Student: The target is the dual-action ribosomal maturation protein DarP from Gammaproteobacteria.

Target sequence: MNDKRSLQNDDLIDEELYREPSKSAKKREMLALQALGQALAALSDKQFRKIEFPEDKLREALEAYRAIPDKKHEARRRQMQFIGKVMRGVESESLQAQLDAMEHTDNAEKRKHHQAEQWRDRLLKEPKDATAFLDAFQTDAQRLNQLIRAARKARELNKDKGEARSLYRVLYEAIAH

Starting minibinder: MSEEDREIIDYLKERFGSELGDNVEKVFEFLKSLAEKDDDDQNKAFDEFFEKRLGKPPSIYMRGLMYLFVKILRENQ

Predicted structure:
């Protein structure tokens, strides 16, 4: 089978040989830039709108790619080759930092949900620990204790109609604030 | 195993070895299996594989890298 990677045009790979150490390092850097381009192209519309591009030509090239239907494989390939070319002229560290920050925010959200679940379970087991929660987070103490009592009663009676979920929501809102 | 296959594995080990641990070669074989299929839902496949093996979805950058490697592996076929 032929090595088709050596037949690539200038837009994807500037060098076809990788026998030398500097060539291997350069190829790895090019792969990192292409991976960054793919990551930007794969963002949701909400995520994509949050990116501050250093140059309009990169944003426009990515918008054009995202508008190409998934089934048009050759058109998408050609456009990603163009994006790869544009990426070589752009300061990529700003874009990488923005993706890292976006991912950090998403992970922080998940941690807050987990924390709310842990507090819910803790307060259902030991209602007196509401004091520890109120020391760490701001919320209405009277309402919190009412929700704890309602959720405990519902669980004891095996008739929870959403009381544990209501407790969870108040905890999450206090943690997320 | 081709020279390009080895380069992909080496890159995964160098950049993501601590993150992927013992799963580097399994990630490579997963990507190769995707490259052999006409599968339009790569994001779902990525999420399922990472959730099963690592207990979390791939990072945004890892997702882009996996797209790139599937493309490279398809071109080698």
């Amino acid at each position: 089978m032929n090595d088709k990677r050596s037949l690539q045009n200038d837009d994807l790979i500037d060098e076809e040989l990788y026998r030398e150490p500097s060539k291997s390092a350069k190829k790895r850097e090019m792969l990192a830039l292409q991976a960054l381009g793919q990551a930007l192209a794969a963002l949701s519309d909400k995520q994509f709108r949050k990116i501050e591009f250093p140059e309009d030509k990169l944003r426009e090239a990515l918008e054009a790619y995202r508008a190409i239907p998934d089934k048009k494989h050759e058109a998408r390939r050609r456009q990603m080759q163009f994006i790869g070319k544009v990426m070589r002229g752009v300061e990529s560290e700003s874009l990488q930092a923005q993706l890292d920050a976006m991912e950090h925010t998403d992970n922080a959200e998940k941690r807050k949900h987990h924390q709310a679940e842990q507090w819910r379970d803790r307060l259902l087991k030991e209602p007196k620990d509401a004091t520890a929660f109120l020391d760490a987070f701001q919320t209405d103490a009277q309402r919190l204790n009412q929700l704890i009592r309602a959720a405990r009663k519902a669980r004891e009676l095996n008739k929870d109609k959403g009381e544990a979920r209501s407790l969870y929501r108040v905890l999450y809102e206090a943690i997320a604030h | 195993m081709s020279e390009e296959d080895r380069e992909i594995i080496d890159y995964l080990k160098e950049r993501f070895g601590s993150e992927l641990g013992d799963n580097v070669e399994k990630v490579f074989e997963f990507l190769k299996s995707l490259a052999e299929k006409d599968d339009d839902d790569q994001n779902k496949a990525f999420d399922e594989f990472f959730e099963k093996r690592l207990g979390k979805p791939p990072s945004i950058y890892m997702r882009g890298l996996m797209y790139l490697f599937v493309k490279i592996l398809r071109e080698n076929q």

All structures and binding changes here are computed predictions, not experimental observations.

The first mutant is E3A/E7K, at two glutamates in the binder's helix 1 that make no lasting contact with the target. What happens?

Tutor: The predicted effect is negative, and the mutant cannot be placed reliably on the target. Making this helix more positive may be unfavorable near the target's K27 and R28.

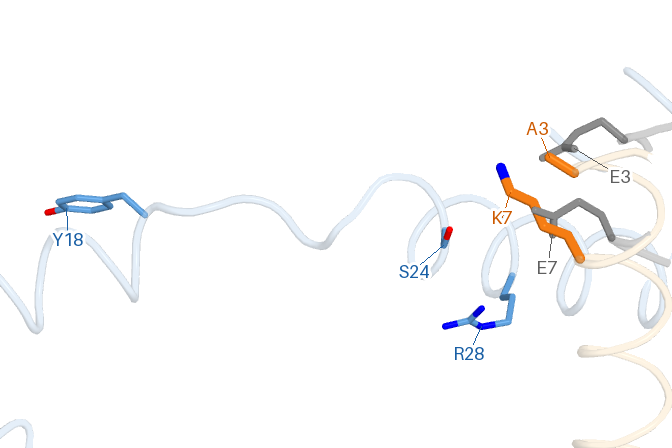
Binder edits E3A/E7K, with old side chains gray and new ones orange, and target residues Y18, S24 and R28 blue. Here and below, any dashes link polar atoms that lie close in one sampled model; a bond that most other predictions lack is treated as absent in the text.

Student: Back on the starting design, what about I60H/Y67Q/L68S in helix 4? I60 rests against the target's L43, L99, M102 and E103, with a backbone hydrogen bond to E103. Y67 meets target Q38 and A42, and L68 meets target L31, Q34 and A35.

Tutor: The modelled interface deteriorates, leaving no dependable arrangement. More polar side chains probably cover this largely nonpolar surface poorly, though no single edit can be blamed.

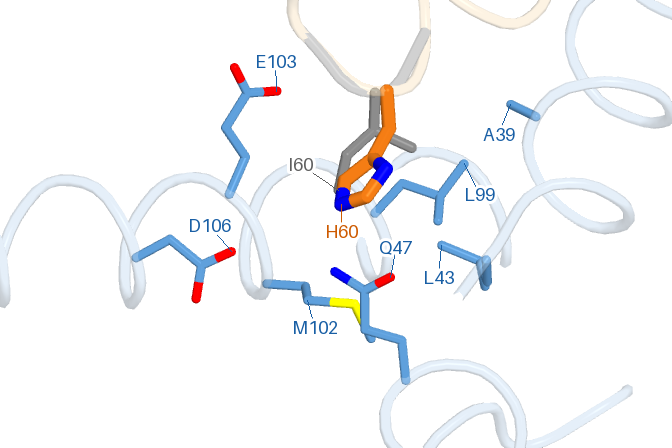
I60H overlaid on the earlier design's pose, with target L43, L99, M102 and E103.

Student: E7M/I60N/I72H revisits E7 and I60, and changes I72, which grazes target L31. How does it fare?

Tutor: It is expected to be a weaker binder. Its contacts are uncertain, but polar asparagine plausibly suits the target's leucines and methionine less than isoleucine does.

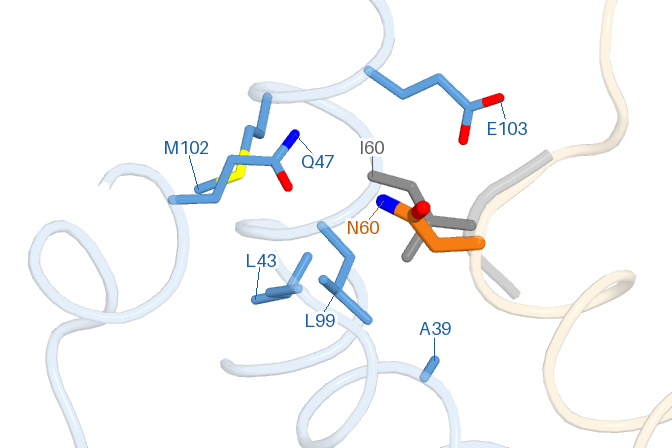
I60N with target L43, L99, M102 and E103.

Student: And G64V/L68Q? Binder G64 lightly brushes target A35, Q38 and A39, one helical turn from L68 and its contacts around target A35.

Tutor: The effect is predicted to be negative, with no trustworthy placement. Valine may crowd a close approach between helices, while glutamine puts a polar group where leucine was packing.

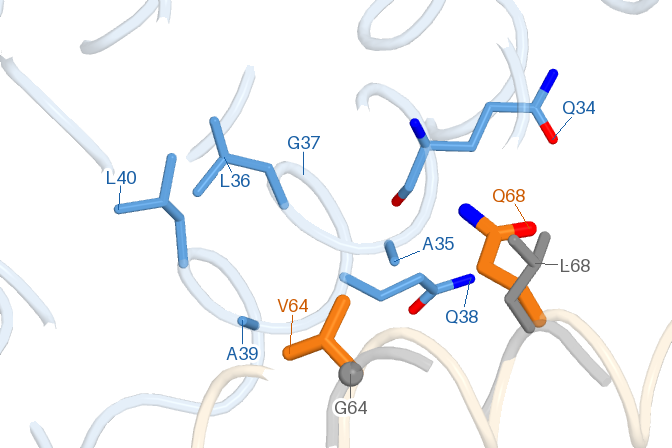
G64V/L68Q overlaid on the earlier pose, with target Q34, A35, Q38 and A39.

Student: E3I/E7L/L65M changes the two free glutamates and binder L65, which sits against target A35. What follows?

Tutor: A weaker binder is expected. The complex is too uncertain to show why, or whether the added nonpolar groups find any partner.

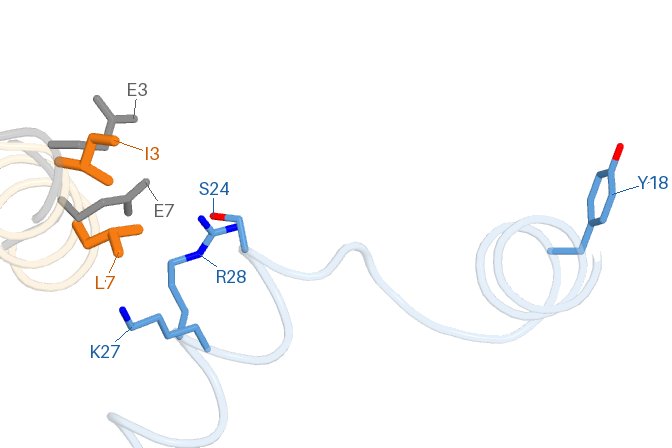
E3I/E7L with target Y18, S24, K27 and R28.

Student: What about L65M/N76M? It alters that same contact with target A35, plus binder N76, which has no stable partner on the target.

Tutor: The modelled interface deteriorates, and its geometry is unresolved. Both mutants containing L65M lose ground, so leucine may fit better there, but each carries other edits.

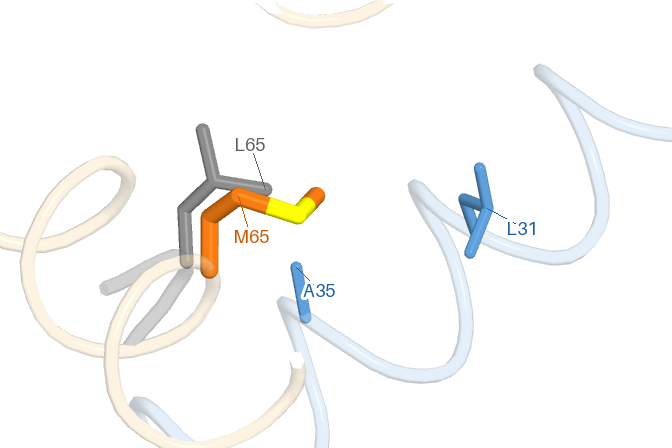
L65M with target L31 and A35.

Student: How does I60R/L65F do, changing the binder's contacts with the target's L99 patch and A35?

Tutor: Its predicted effect is negative, and the new contacts cannot be assigned. Arginine brings charge to a mostly nonpolar patch, and phenylalanine may be too bulky. Histidine, asparagine and arginine at position 60 all accompany losses, suggesting a hydrophobic preference.

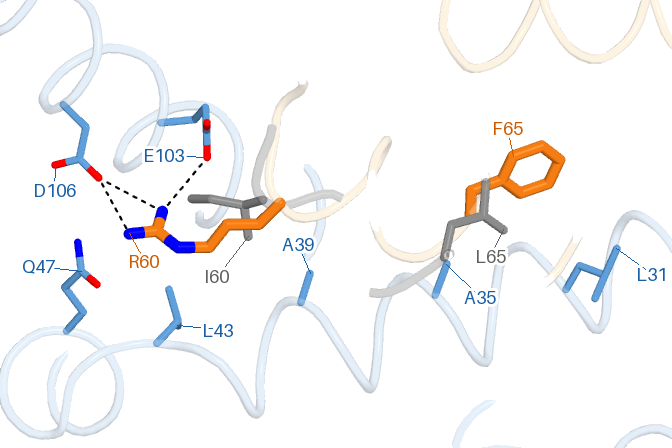
I60R/L65F with target L31, A35, L43 and E103.

Student: Next is Y11W/R15K/E75H. Binder Y11 leans on target R28, R15 skims target A32, and E75 forms a salt bridge with target R77.

Tutor: This mutant is expected to be a weaker binder, with no well-defined position on the target. Histidine lacks the negative charge for that salt bridge, and tryptophan may need more room than tyrosine.

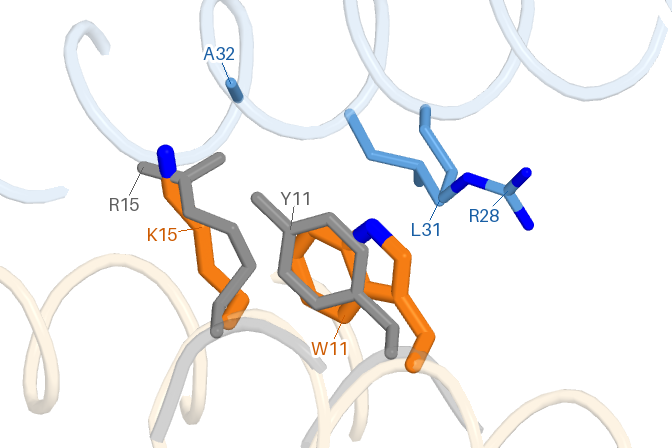
Y11W/R15K overlaid on the earlier pose, with target R28, L31 and A32.

Student: And G64M/L65I/K71Y? Binder G64 and L65 face target A35, while K71 makes only glancing contact with target R77.

Tutor: The modelled interface deteriorates sharply. No reliable structure emerges, but methionine may not fit where glycine has no side chain. The other edits could contribute too.

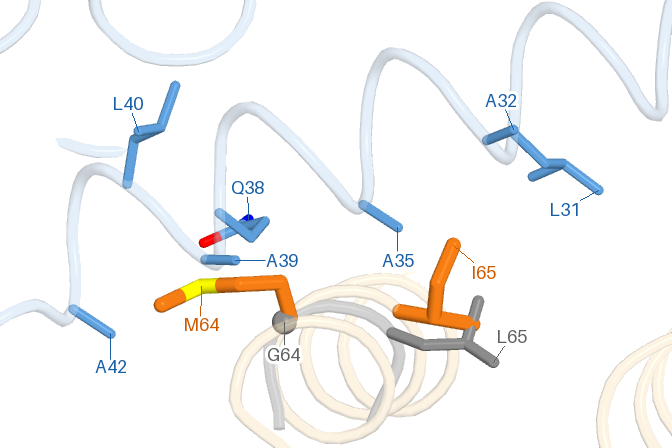
G64M/L65I overlaid on the earlier pose, with target A35, Q38 and A39.

Student: E7I/G64I replaces the binder's unengaged E7 and that glycine near target A35, Q38 and A39. What is predicted?

Tutor: A strongly negative effect, again without a clear placement. Valine, methionine and isoleucine at position 64 all appear in poorer mutants. None is tested alone, but together they suggest little room there.

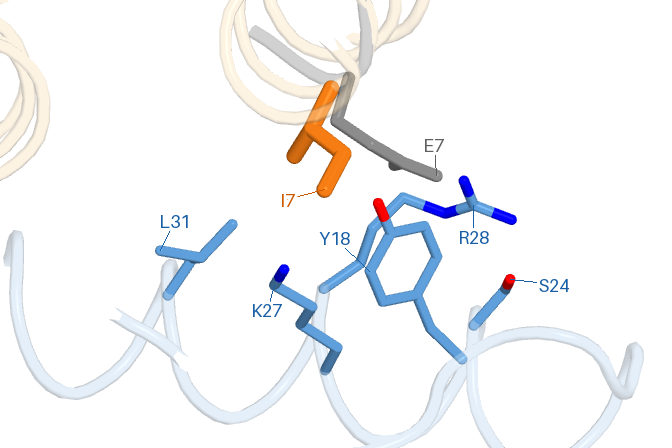
E7I overlaid on the earlier pose, with target S24, K27 and R28.

Student: Still from the starting design, what about Y11F/D38T/Y61M? Binder Y11 contacts target R28, and D38 lies in a loop without a steady target partner. Y61 nestles against target A35, L36 and Q96 and hydrogen-bonds to the backbone of target A32.

Tutor: It is expected to be a much stronger binder and becomes the best design so far. F11 keeps target R28 and adds L31 and A32. M61 retains the tyrosine's packing partners without its hydrogen bond, T38 stays unengaged, and binder E4 loses its salt bridge to target K27. Shedding the tyrosine hydroxyls may suit this alanine- and leucine-rich surface, though the credit cannot be divided among the edits.

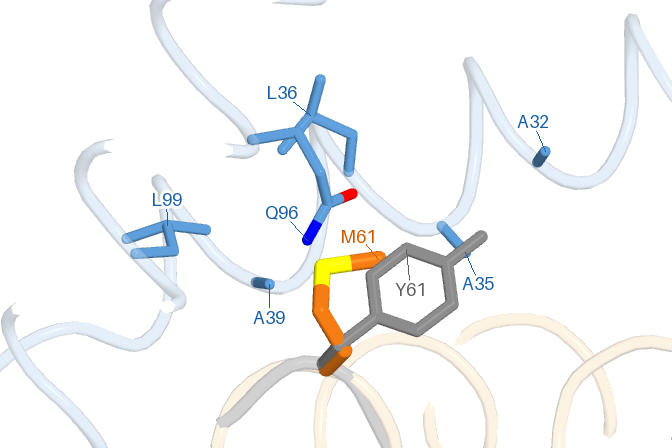
Y61M with target A32, A35, L36 and Q96.

Student: Carrying those edits forward, what does E7R/E14K/L65I do? In this design, binder E7 forms a salt bridge with target K27, E14 lies against target R28 and pairs with its charge, and L65 touches target A35.

Tutor: The modelled interface deteriorates greatly. R7 and K14 hold no lasting target contacts, and F11 loses target A32, although I65 still meets A35. The likeliest cause is reversing the charges opposite two positive target residues.

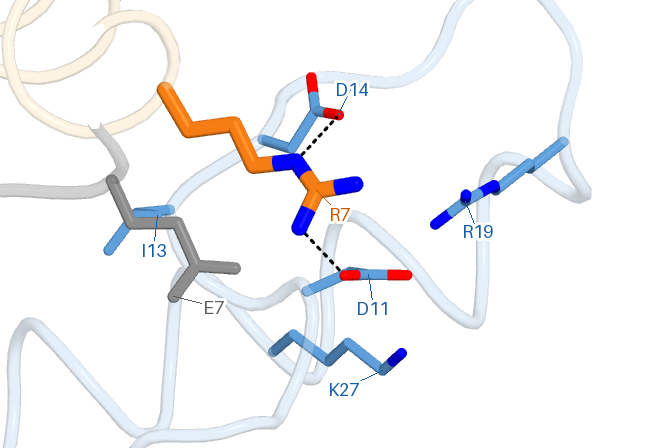
E7R with target D11, D14, R19 and K27.

Student: And R15I/S59N/L68I? Binder R15 brushes target R28 and A32, loop residue S59 grazes target E103, and L68 rests on target Q34 and A35.

Tutor: A much weaker binder than the best design so far is expected. Its contacts are unclear. Isoleucine branches closer to the backbone than leucine and may fit position 68 poorly, but the other edits could matter as much.

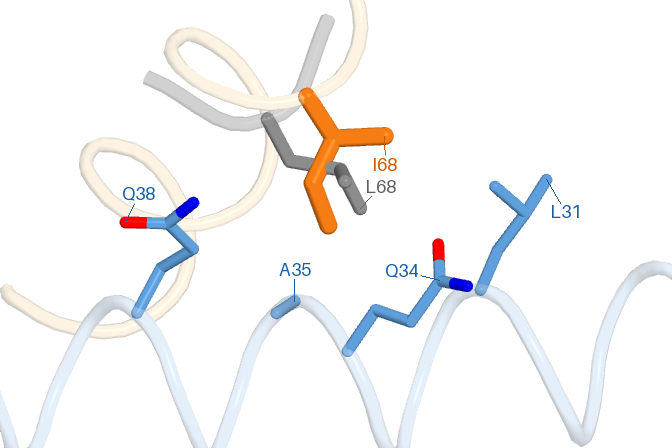
L68I with target L31, Q34, A35 and Q38.

Student: What about E14I/S59E, changing the binder's salt bridge to target R28 and its light contact with target E103?

Tutor: The predicted effect is negative. I14 still touches R28 but cannot pair with its charge, and E59 lies against E103, where like charges may repel. Both replacements tried at position 14 accompany losses, suggesting that its acid matters.

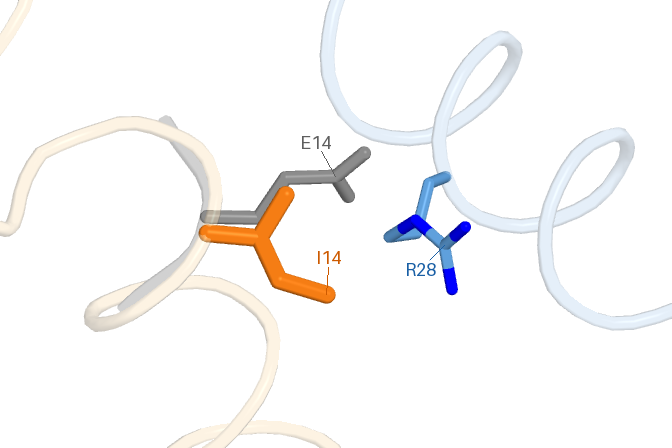
E14I with target R28.

Student: How does Y67L/K71Q fare? In the best design so far, Y67 sits against target A42 and K71 just reaches target R77.

Tutor: The modelled interface improves greatly, and both edits are kept. L67 settles against target Q38, while Q71 hydrogen-bonds to target Q38 and Y65 and lies along R77. Binder R74 gains packing and a hydrogen bond with target H73, and E75 now also packs against R77. Neutral glutamine can both donate and accept hydrogen bonds, and may relieve repulsion between lysine and R77. The smaller leucine may let the helix settle, but neither edit is isolated.

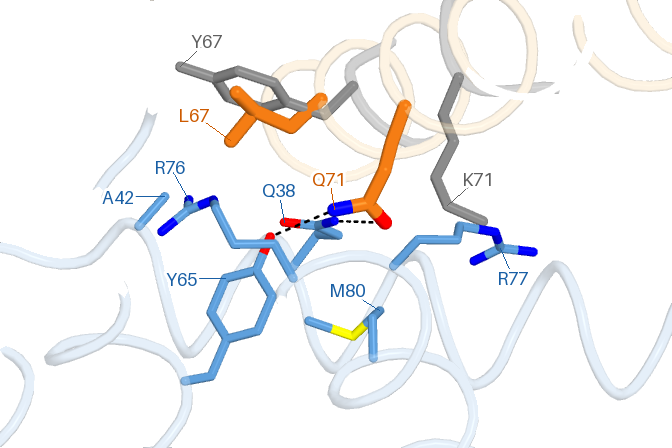
Y67L/K71Q with target Q38, A42, Y65 and R77.

Student: Which design is best overall?

Tutor: The one carrying Y11F/D38T/Y61M/Y67L/K71Q, which is expected to be a much stronger binder than the start and has a confidently modelled interface.

Final sequence: MSEEDREIIDFLKERFGSELGDNVEKVFEFLKSLAEKTDDDQNKAFDEFFEKRLGKPPSIMMRGLMLLFVQILRENQ

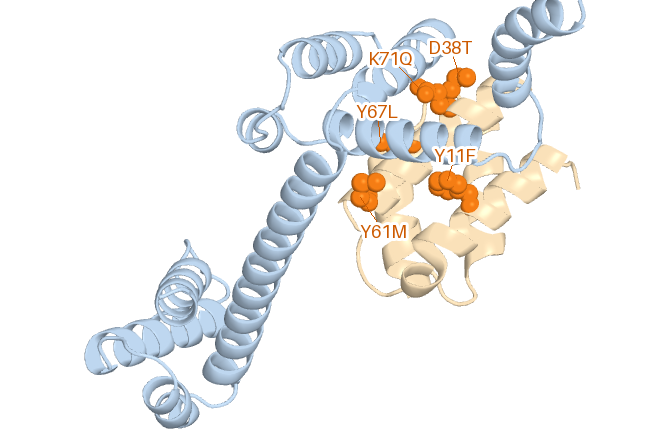
The whole final complex, with the target pale blue, the binder pale orange and side chains that differ from the start as orange spheres.

Student: What does this target want from a binder?

Tutor: The predictions favor a nonpolar center with matched polar edges. On binder helix 4, I60 covers target L99, M102 and E103, while M61, L65, L67 and L68 line the target helix from L31 to Q38. F11 adds a nonpolar ring against target R28, L31 and A32.

At one edge, they favor acids at binder positions 7 and 14, facing target K27 and R28. At the other, they favor a neutral hydrogen-bonding side chain at 71 for target Q38 and Y65, with binder R74 meeting target H73, and I72 and E75 meeting target R77.

They argue against polar or charged residues at binder position 60, bulk in place of G64, replacing the leucines at 65 and 68, and positive charges at 7 and 14. Since every mutant combines edits, these preferences for individual positions remain inferences.